Sequence changes in a minibinder against a YbaK domain protein

The target was a YbaK/aminoacyl-tRNA synthetase-associated domain-containing protein from Lactobacillaceae, possibly a single domain of the full protein.

Target sequence: MKMATEQEALDLLAQVGVHYRRVDHPAIWTMDDPNAPQGLPEVKNLLLKDRKSDQFYLYLVDNHRVDFKSLAEQLGLGHSRLKFASEEELESLLGVVSGMVTPLALMHDTDDQVKVLINKSLESMPEISAHPNVNTATILMSYADLVKVLAAMGKVPTMIE

Starting design, a 79-residue minibinder: MLRRRPGMSDEEWEEFMRAYLQVEMFFDEEEREELRRFFEDPALDDDVLRRFVRLVRGEPDLDEILRFFRSFGVLRERR

Co-folded model of the target and the binder:
């Protein structure tokens, strides 16, 4: 089983040369978890699947409600084509489980099955948060550095309005 | 963190939490609080949680998820 590891996330950040902050905390599972330090930015990570083509997307978005209809429309997809990827697909594609999805696990997508989508709201966030493949720490980096990390994994994000 | 349901086995609770964690990502903070209150209601039949797990394992679209909650009077104004 190839689960995503903290060390490989940190190694990736070092290889790219990202100047990041690390915050350690008790395990965080849910959104609004009382274990979350105050002031951490919230970035949602959704692994989605187009049920017709089997194309996978990792969608990074701020803490507002996700508008599936708008997202599908922007992707040129029919109204009901997008769905959540299964737990098995999270594990097989990214080596993560629910509650631990992070763009830093994209190195596990060795067959390049996952396209990255980023909501434009992230461009204006002071810092972007991501788990380093463990839920007891949070990595904070600039949006520009996130783009560099994605590029190092061969990912060019599609921006979503 | 959701309060564990005492009538569910460790395995059942773990399945429920994985389904819940996936679905909550869709919603905003107010909606997530409404979902927490719903699932933590001691009067709620534990079988409702099992039905939710089956729904999520069926790889639902958003409308299916919203219909599930709306059938219990949750998230009524948010489609």
């Amino acid at each position: 089983m190839k689960m995503a590891t903290e060390q490989e996330a940190l190694d990736l950040l070092a290889q790219v040369g990202v100047h990041y902050r690390r915050v350690d905390h008790p395990a965080i599972w849910t959104m609004d978890d009382p274990n979350a330090p105050q002031g951490l930015p919230e970035v949602k990570n959704l692994l989605l699947k187009d049920r017709k083509s089997d194309q996978f997307y990792l969608y990074l978005v701020d803490n507002h409600r996700v508008d599936f209809k708008s997202l599908a429309e922007q992707l040129g997809l029919g109204h009901s084509r997008l769905k959540f990827a299964s737990e098995e697909e999270l594990e097989s594609l990214l080596g993560v489980v629910s509650g631990m999805v992070t763009p830093l696990a994209l190195m596990h997508d060795t067959d390049d099955q996952v396209k990255v989508l980023i909501n434009k709201s992230l461009e204006s966030m002071p810092e972007i948060s991501a788990h380093p493949n463990v839920n007891t720490a949070t990595i904070l980096m600039s949006y520009a550095d996130l783009v560099k990390v994605l590029a190092a994994m061969g990912k060019v994000p599609t921006m979503i309005e | 963190m959701l309060r564990r349901r005492p009538g569910m086995s460790d395995e059942e609770w773990e399945e429920f939490m994985r389904a819940y964690l996936q679905v909550e990502m869709f919603f905003d903070e107010e909606e997530r609080e409404e979902l927490r209150r719903f699932f933590e209601d001691p009067a709620l039949d534990d079988d409702v949680l099992r039905r939710f797990v089956r729904l999520v394992r069926g790889e639902p679209d958003l409308d299916e998820i919203l219909r599930f909650f709306r059938s219990f009077g949750v998230l009524r104004e948010r489609r």

The site on the target combined a loop running from W29 to P34, strand residues including K44, L46 and F84, and nearby positions such as R51, V66, F68 and S98. All structures and effects on binding described here were computed by modelling the interface, and none was measured. Each step made one or more replacements in the parent sequence, the best binder up to that point.

1. R32K was predicted to bind far worse and was discarded. In the binder's second helix, R32 had rested against target M31 and formed a salt bridge with target D32. With lysine, no reliable binding arrangement emerged. Since the charge was conserved, the reach or broader hydrogen-bonding head of arginine may have mattered.

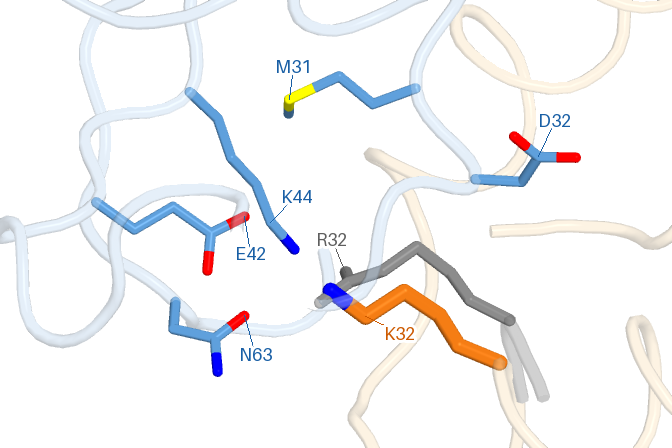
R32K near target M31, D32, E42, K44 and N63, with the old side chain in gray, the new one in orange and target residues in blue. These views use one predicted model apiece and draw its polar contacts as dashes; some don't hold up in repeat predictions, and the text doesn't count them.

2. E29R+R57E+E59G was predicted to bind better and became the parent sequence. In the second helix, E29 had faced the similarly charged target D32, whereas R29 formed salt bridges with target D32 and E42. Binder position 57 had no lasting contact either way. G59 gave up a salt bridge to target K83 but also removed an acid from near target E89. In the same loop, binder P60 gained a backbone hydrogen bond to target F84, and binder D61 paired with target R51. Better charge matching is a plausible explanation, though no replacement was tested alone.

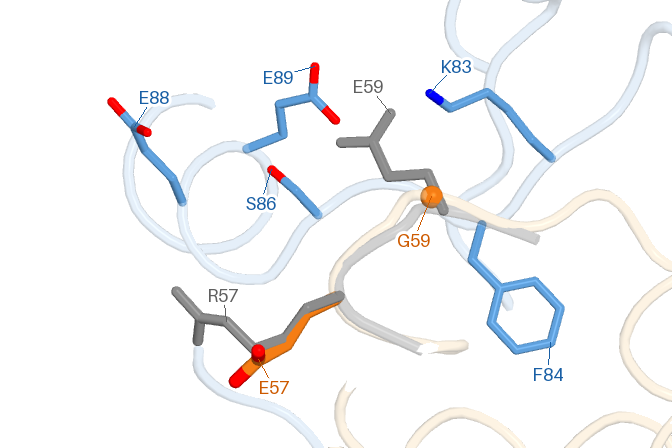
E59G and R57E, shown with target K83, F84, S86, E88 and E89.

3. E24W, in the first helix, was predicted to be harmful and was dropped. The glutamate had lain against target T30 and M31, hydrogen bonding to the M31 backbone. Tryptophan touched target T30 and D32 instead, and its bulk apparently did not compensate for the lost bond.

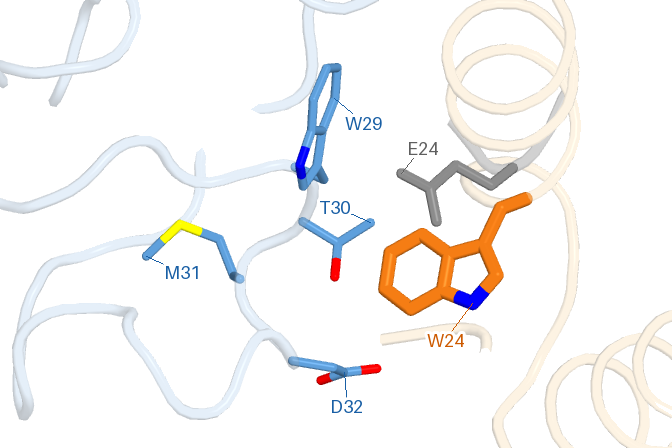
E24W beside target W29, T30, M31 and D32.

4. With E31R, predicted binding was about the same, so the parent sequence stood. Reversing this charge in the second helix removed a salt bridge to target R65 and left the arginine without a stable partner. That pairing therefore seemed dispensable.

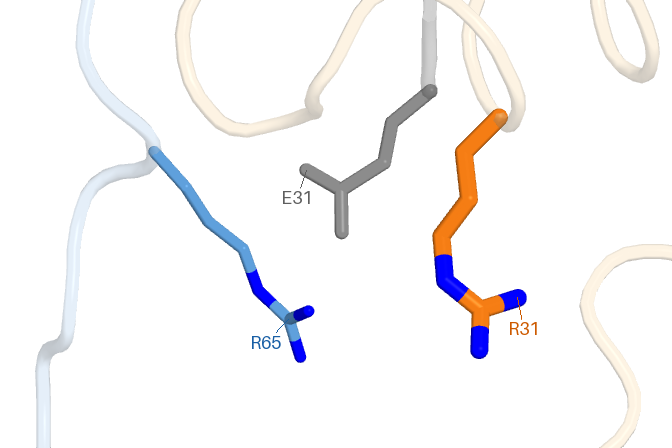
E31R and target R65.

5. D61W was predicted to bind worse and was not kept. The loop aspartate had paired with target R51, while tryptophan spread across target R51 and S80 to K83. Binder E64 also lost its salt bridge to target R51. The broader contact may have been a poor fit for this largely polar surface.

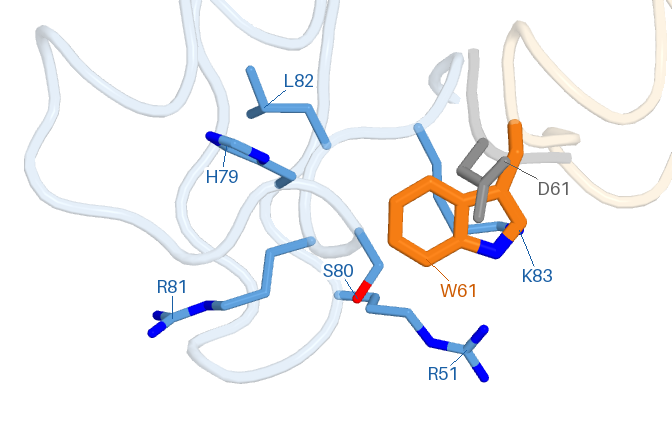
D61W with target R51 and H79 to K83.

6. The combination M1L+R18S+V56L was predicted to be harmful and was set aside. L1 touched target W29 as methionine had. In the first helix, S18 hydrogen bonded to target E87 and S98, both previously contacted by arginine, and in the third, L56 newly reached target F84. Meanwhile, the bonds from binder P60 to target F84 and from binder D61 to target R51 disappeared. A disturbed binder loop may have been responsible, but the effect could not be assigned to one replacement.

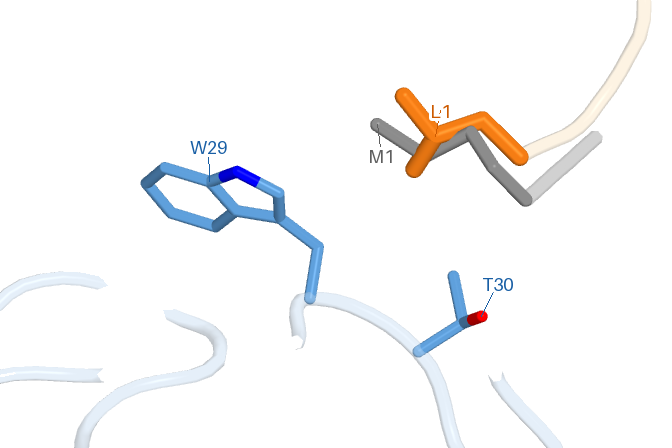
M1L next to target W29 and T30.

7. L21S was predicted to be harmless but no improvement, and leucine stayed. From the first helix, it had covered target W29, T30, S98 and G99, which serine only grazed. Binder Y20 gained contact with target T30, perhaps offsetting some of the loss.

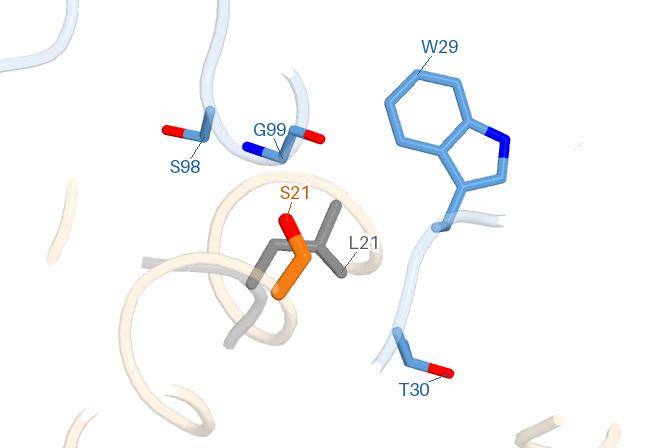
L21S among target W29, T30, S98 and G99.

8. I65L left predicted binding essentially unchanged and was not adopted. Both isomers sat against target F84 from the fourth helix, suggesting that this hydrophobic contact tolerated either branching pattern.

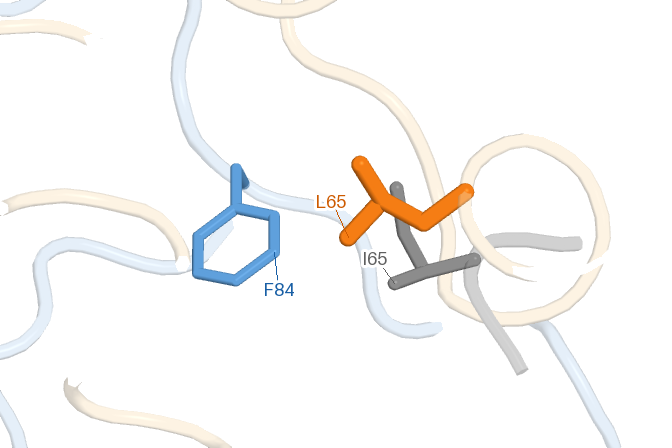
I65L against target F84.

9. D61Q was predicted to bind about as well as the parent sequence, which was retained. Glutamine only brushed target F68, K69, H79, S80 and L82, and the salt bridges from binder positions 61 and 64 to target R51 were lost. Their loss alone was thus unlikely to explain the result for D61W.

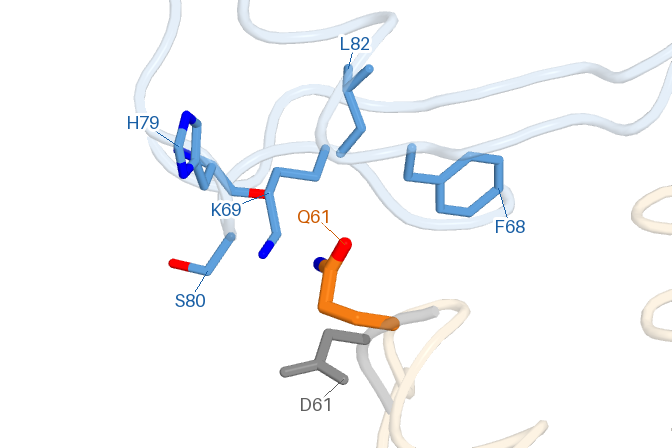
D61Q near target F68, K69, H79, S80 and L82, with the old binder laid onto the new pose.

10. F26A was predicted to bind far better and was carried forward. At the end of the first helix, phenylalanine had contacted target L46, L48, V66, F68 and F84. Alanine kept only the F84 contact and the backbone hydrogen bond to target V66, while binder D63 gained a salt bridge to target K69. Hydrophobic surroundings would ordinarily suit an aromatic ring, but this one may have crowded the site, with alanine letting the backbone settle more comfortably.

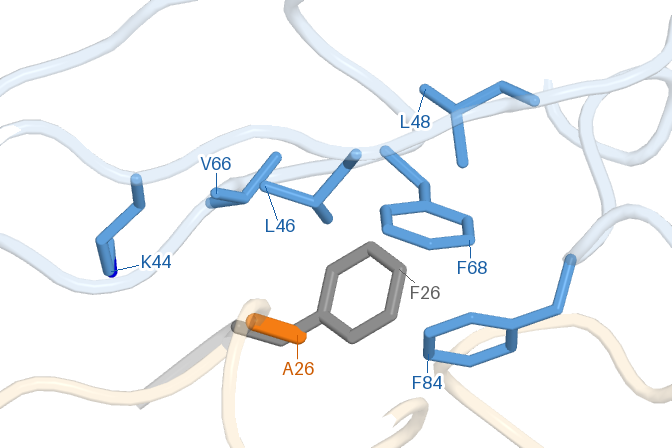
F26A with target K44, L46, L48, V66, F68 and F84.

11. For L62Q, the prediction was neutral, and the parent sequence was kept. In the fourth helix, glutamine preserved leucine's contact with target F68 and added hydrogen bonds to the backbone of target V66 and F68. These may merely have repaid the cost of removing water from a polar group.

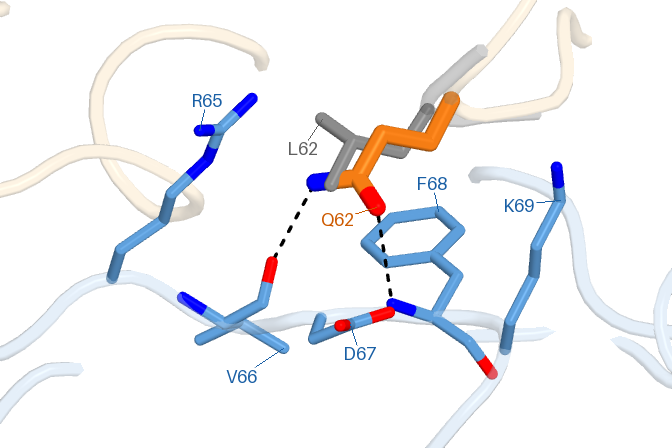
L62Q alongside target R65 to K69.

12. M25Q made little predicted difference and was not taken up. This first-helix methionine had touched target M31, K44 and L46, with a hydrogen bond from its backbone to K44. Glutamine still met target M31 and L46 but bonded to the backbone of target N45, so a polar side chain of similar length appeared adequate.

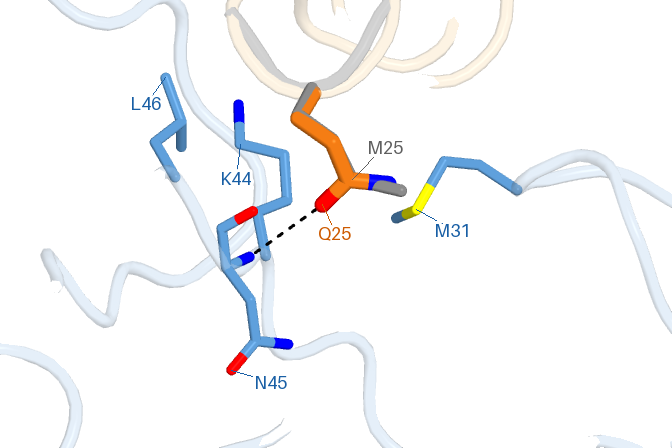
M25Q with target M31, K44, N45 and L46.

13. Q22T+L62Q+R78L was predicted to be harmless, without displacing the parent sequence. In the first helix, T22 stayed against target F84 but hydrogen bonded to target S98 in place of the target A85 backbone. Q62 repeated its contacts from step 11, and binder position 78 made no consistent contact with either side chain.

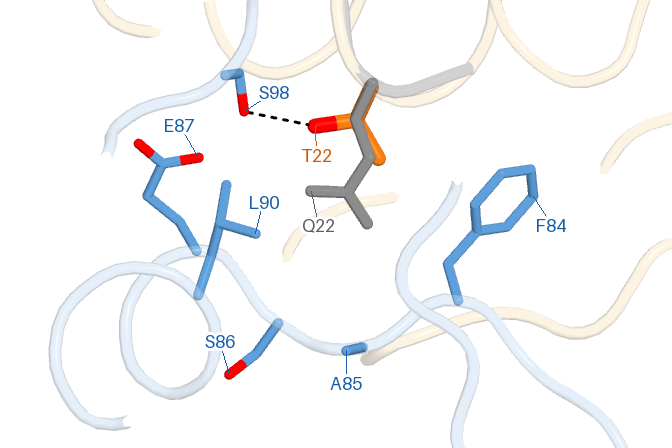
Q22T near target F84 to E87, L90 and S98.

14. Predicted binding held level with M17H, and methionine remained. It had scarcely reached target T30 from the first helix, whereas histidine lay against target W29. The binder's M1 backbone also gained a hydrogen bond to target T30, but these additions brought no evident benefit.

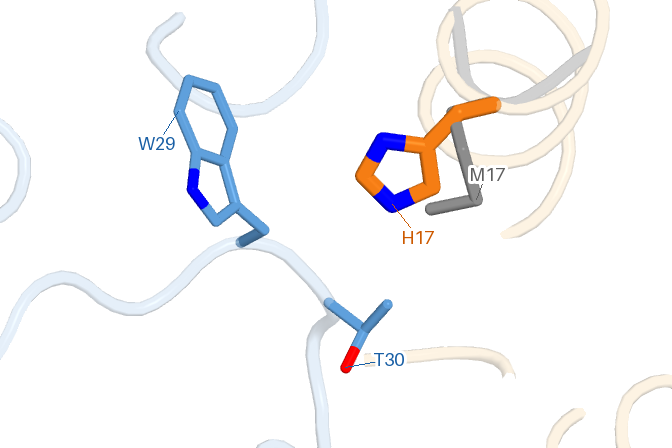
M17H beside target W29 and T30.

15. D61S was predicted to bind worse and was rejected. Aspartate had paired with target R51 and touched target K83, while serine only skimmed target F68, L82 and K83. Binder E64 again lost its bridge to target R51. Glutamine had lost the same bridges without penalty, albeit in an earlier parent sequence, so the contacts did not fully explain this result.

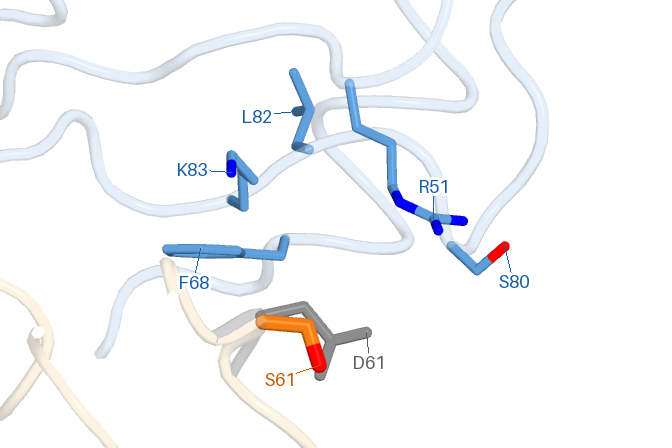
D61S with target R51, F68, S80, L82 and K83.

16. D28E was predicted to be neither helpful nor harmful and was not retained. In the loop after the first helix, the longer acid kept its contact with target H64 and also reached target N63, without forming a salt bridge.

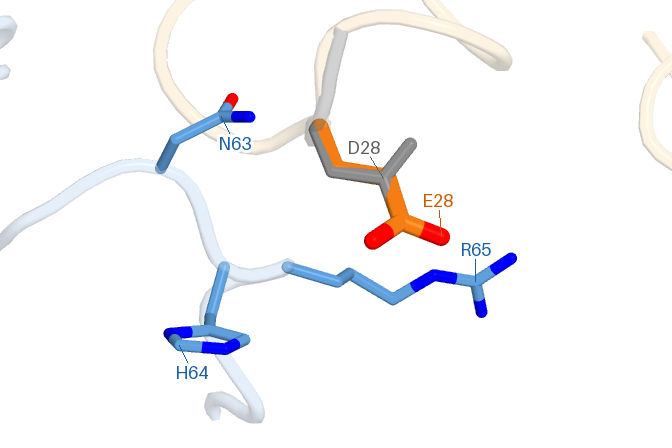
D28E near target N63, H64 and R65.

17. L62M was predicted to bind much like the parent sequence, which stayed in place. Methionine leaned on target F68 as leucine and glutamine had, suggesting that several side chains of this size could serve.

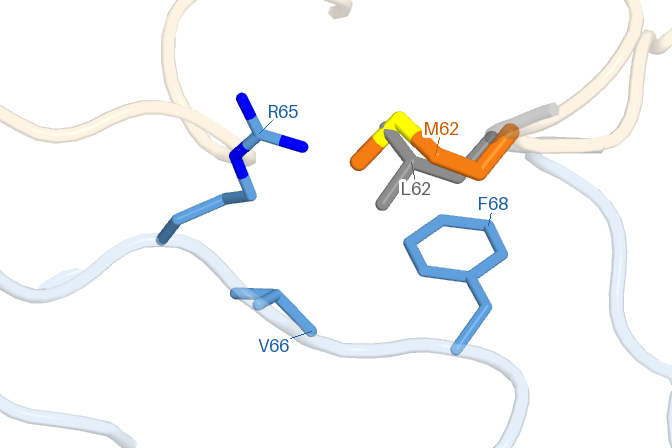
L62M with target R65, V66 and F68.

The best design came from step 10 and carried F26A+E29R+R57E+E59G. It was predicted to bind far better than the starting design, and its interface was modelled with confidence.

Final sequence: MLRRRPGMSDEEWEEFMRAYLQVEMAFDREEREELRRFFEDPALDDDVLRRFVRLVEGGPDLDEILRFFRSFGVLRERR

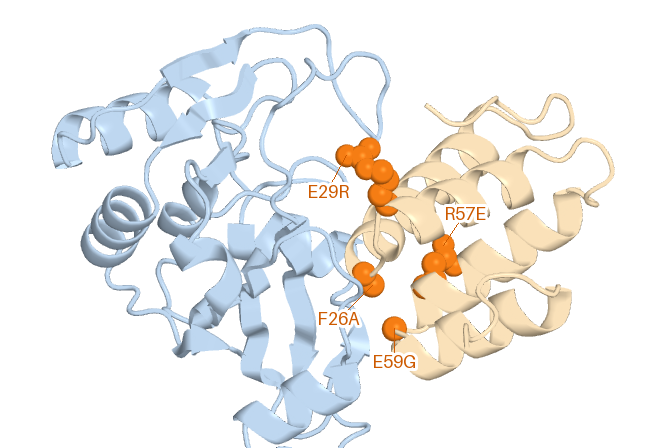
The final complex, with the target in pale blue, the binder in pale orange and the side chains that differ from the start as orange spheres.

Overall, the predictions favored a binder with a small residue at position 26, where alanine held a backbone hydrogen bond to target V66 and clearly outperformed phenylalanine. They favored arginine at binder position 32, facing target D32 and E42, and were consistent with a second arginine at 29, although that replacement was only tested together with R57E and E59G. Binder E24, bonded to the target M31 backbone, and binder D61, paired with target R51, were worth preserving, though glutamine was tolerated at 61.

The remaining contacts were more permissive in the models. Medium-sized side chains served at binder positions 25 (against target M31 and L46), 62 (against target F68) and 65 (against target F84), and positions 17, 21, 28 and 31 each accepted a replacement. The predictions argued against lysine at binder position 32, phenylalanine at 26, tryptophan at 24 or 61, serine at 61 and the combination M1L+R18S+V56L. Additional contact with this target did not by itself improve predicted binding.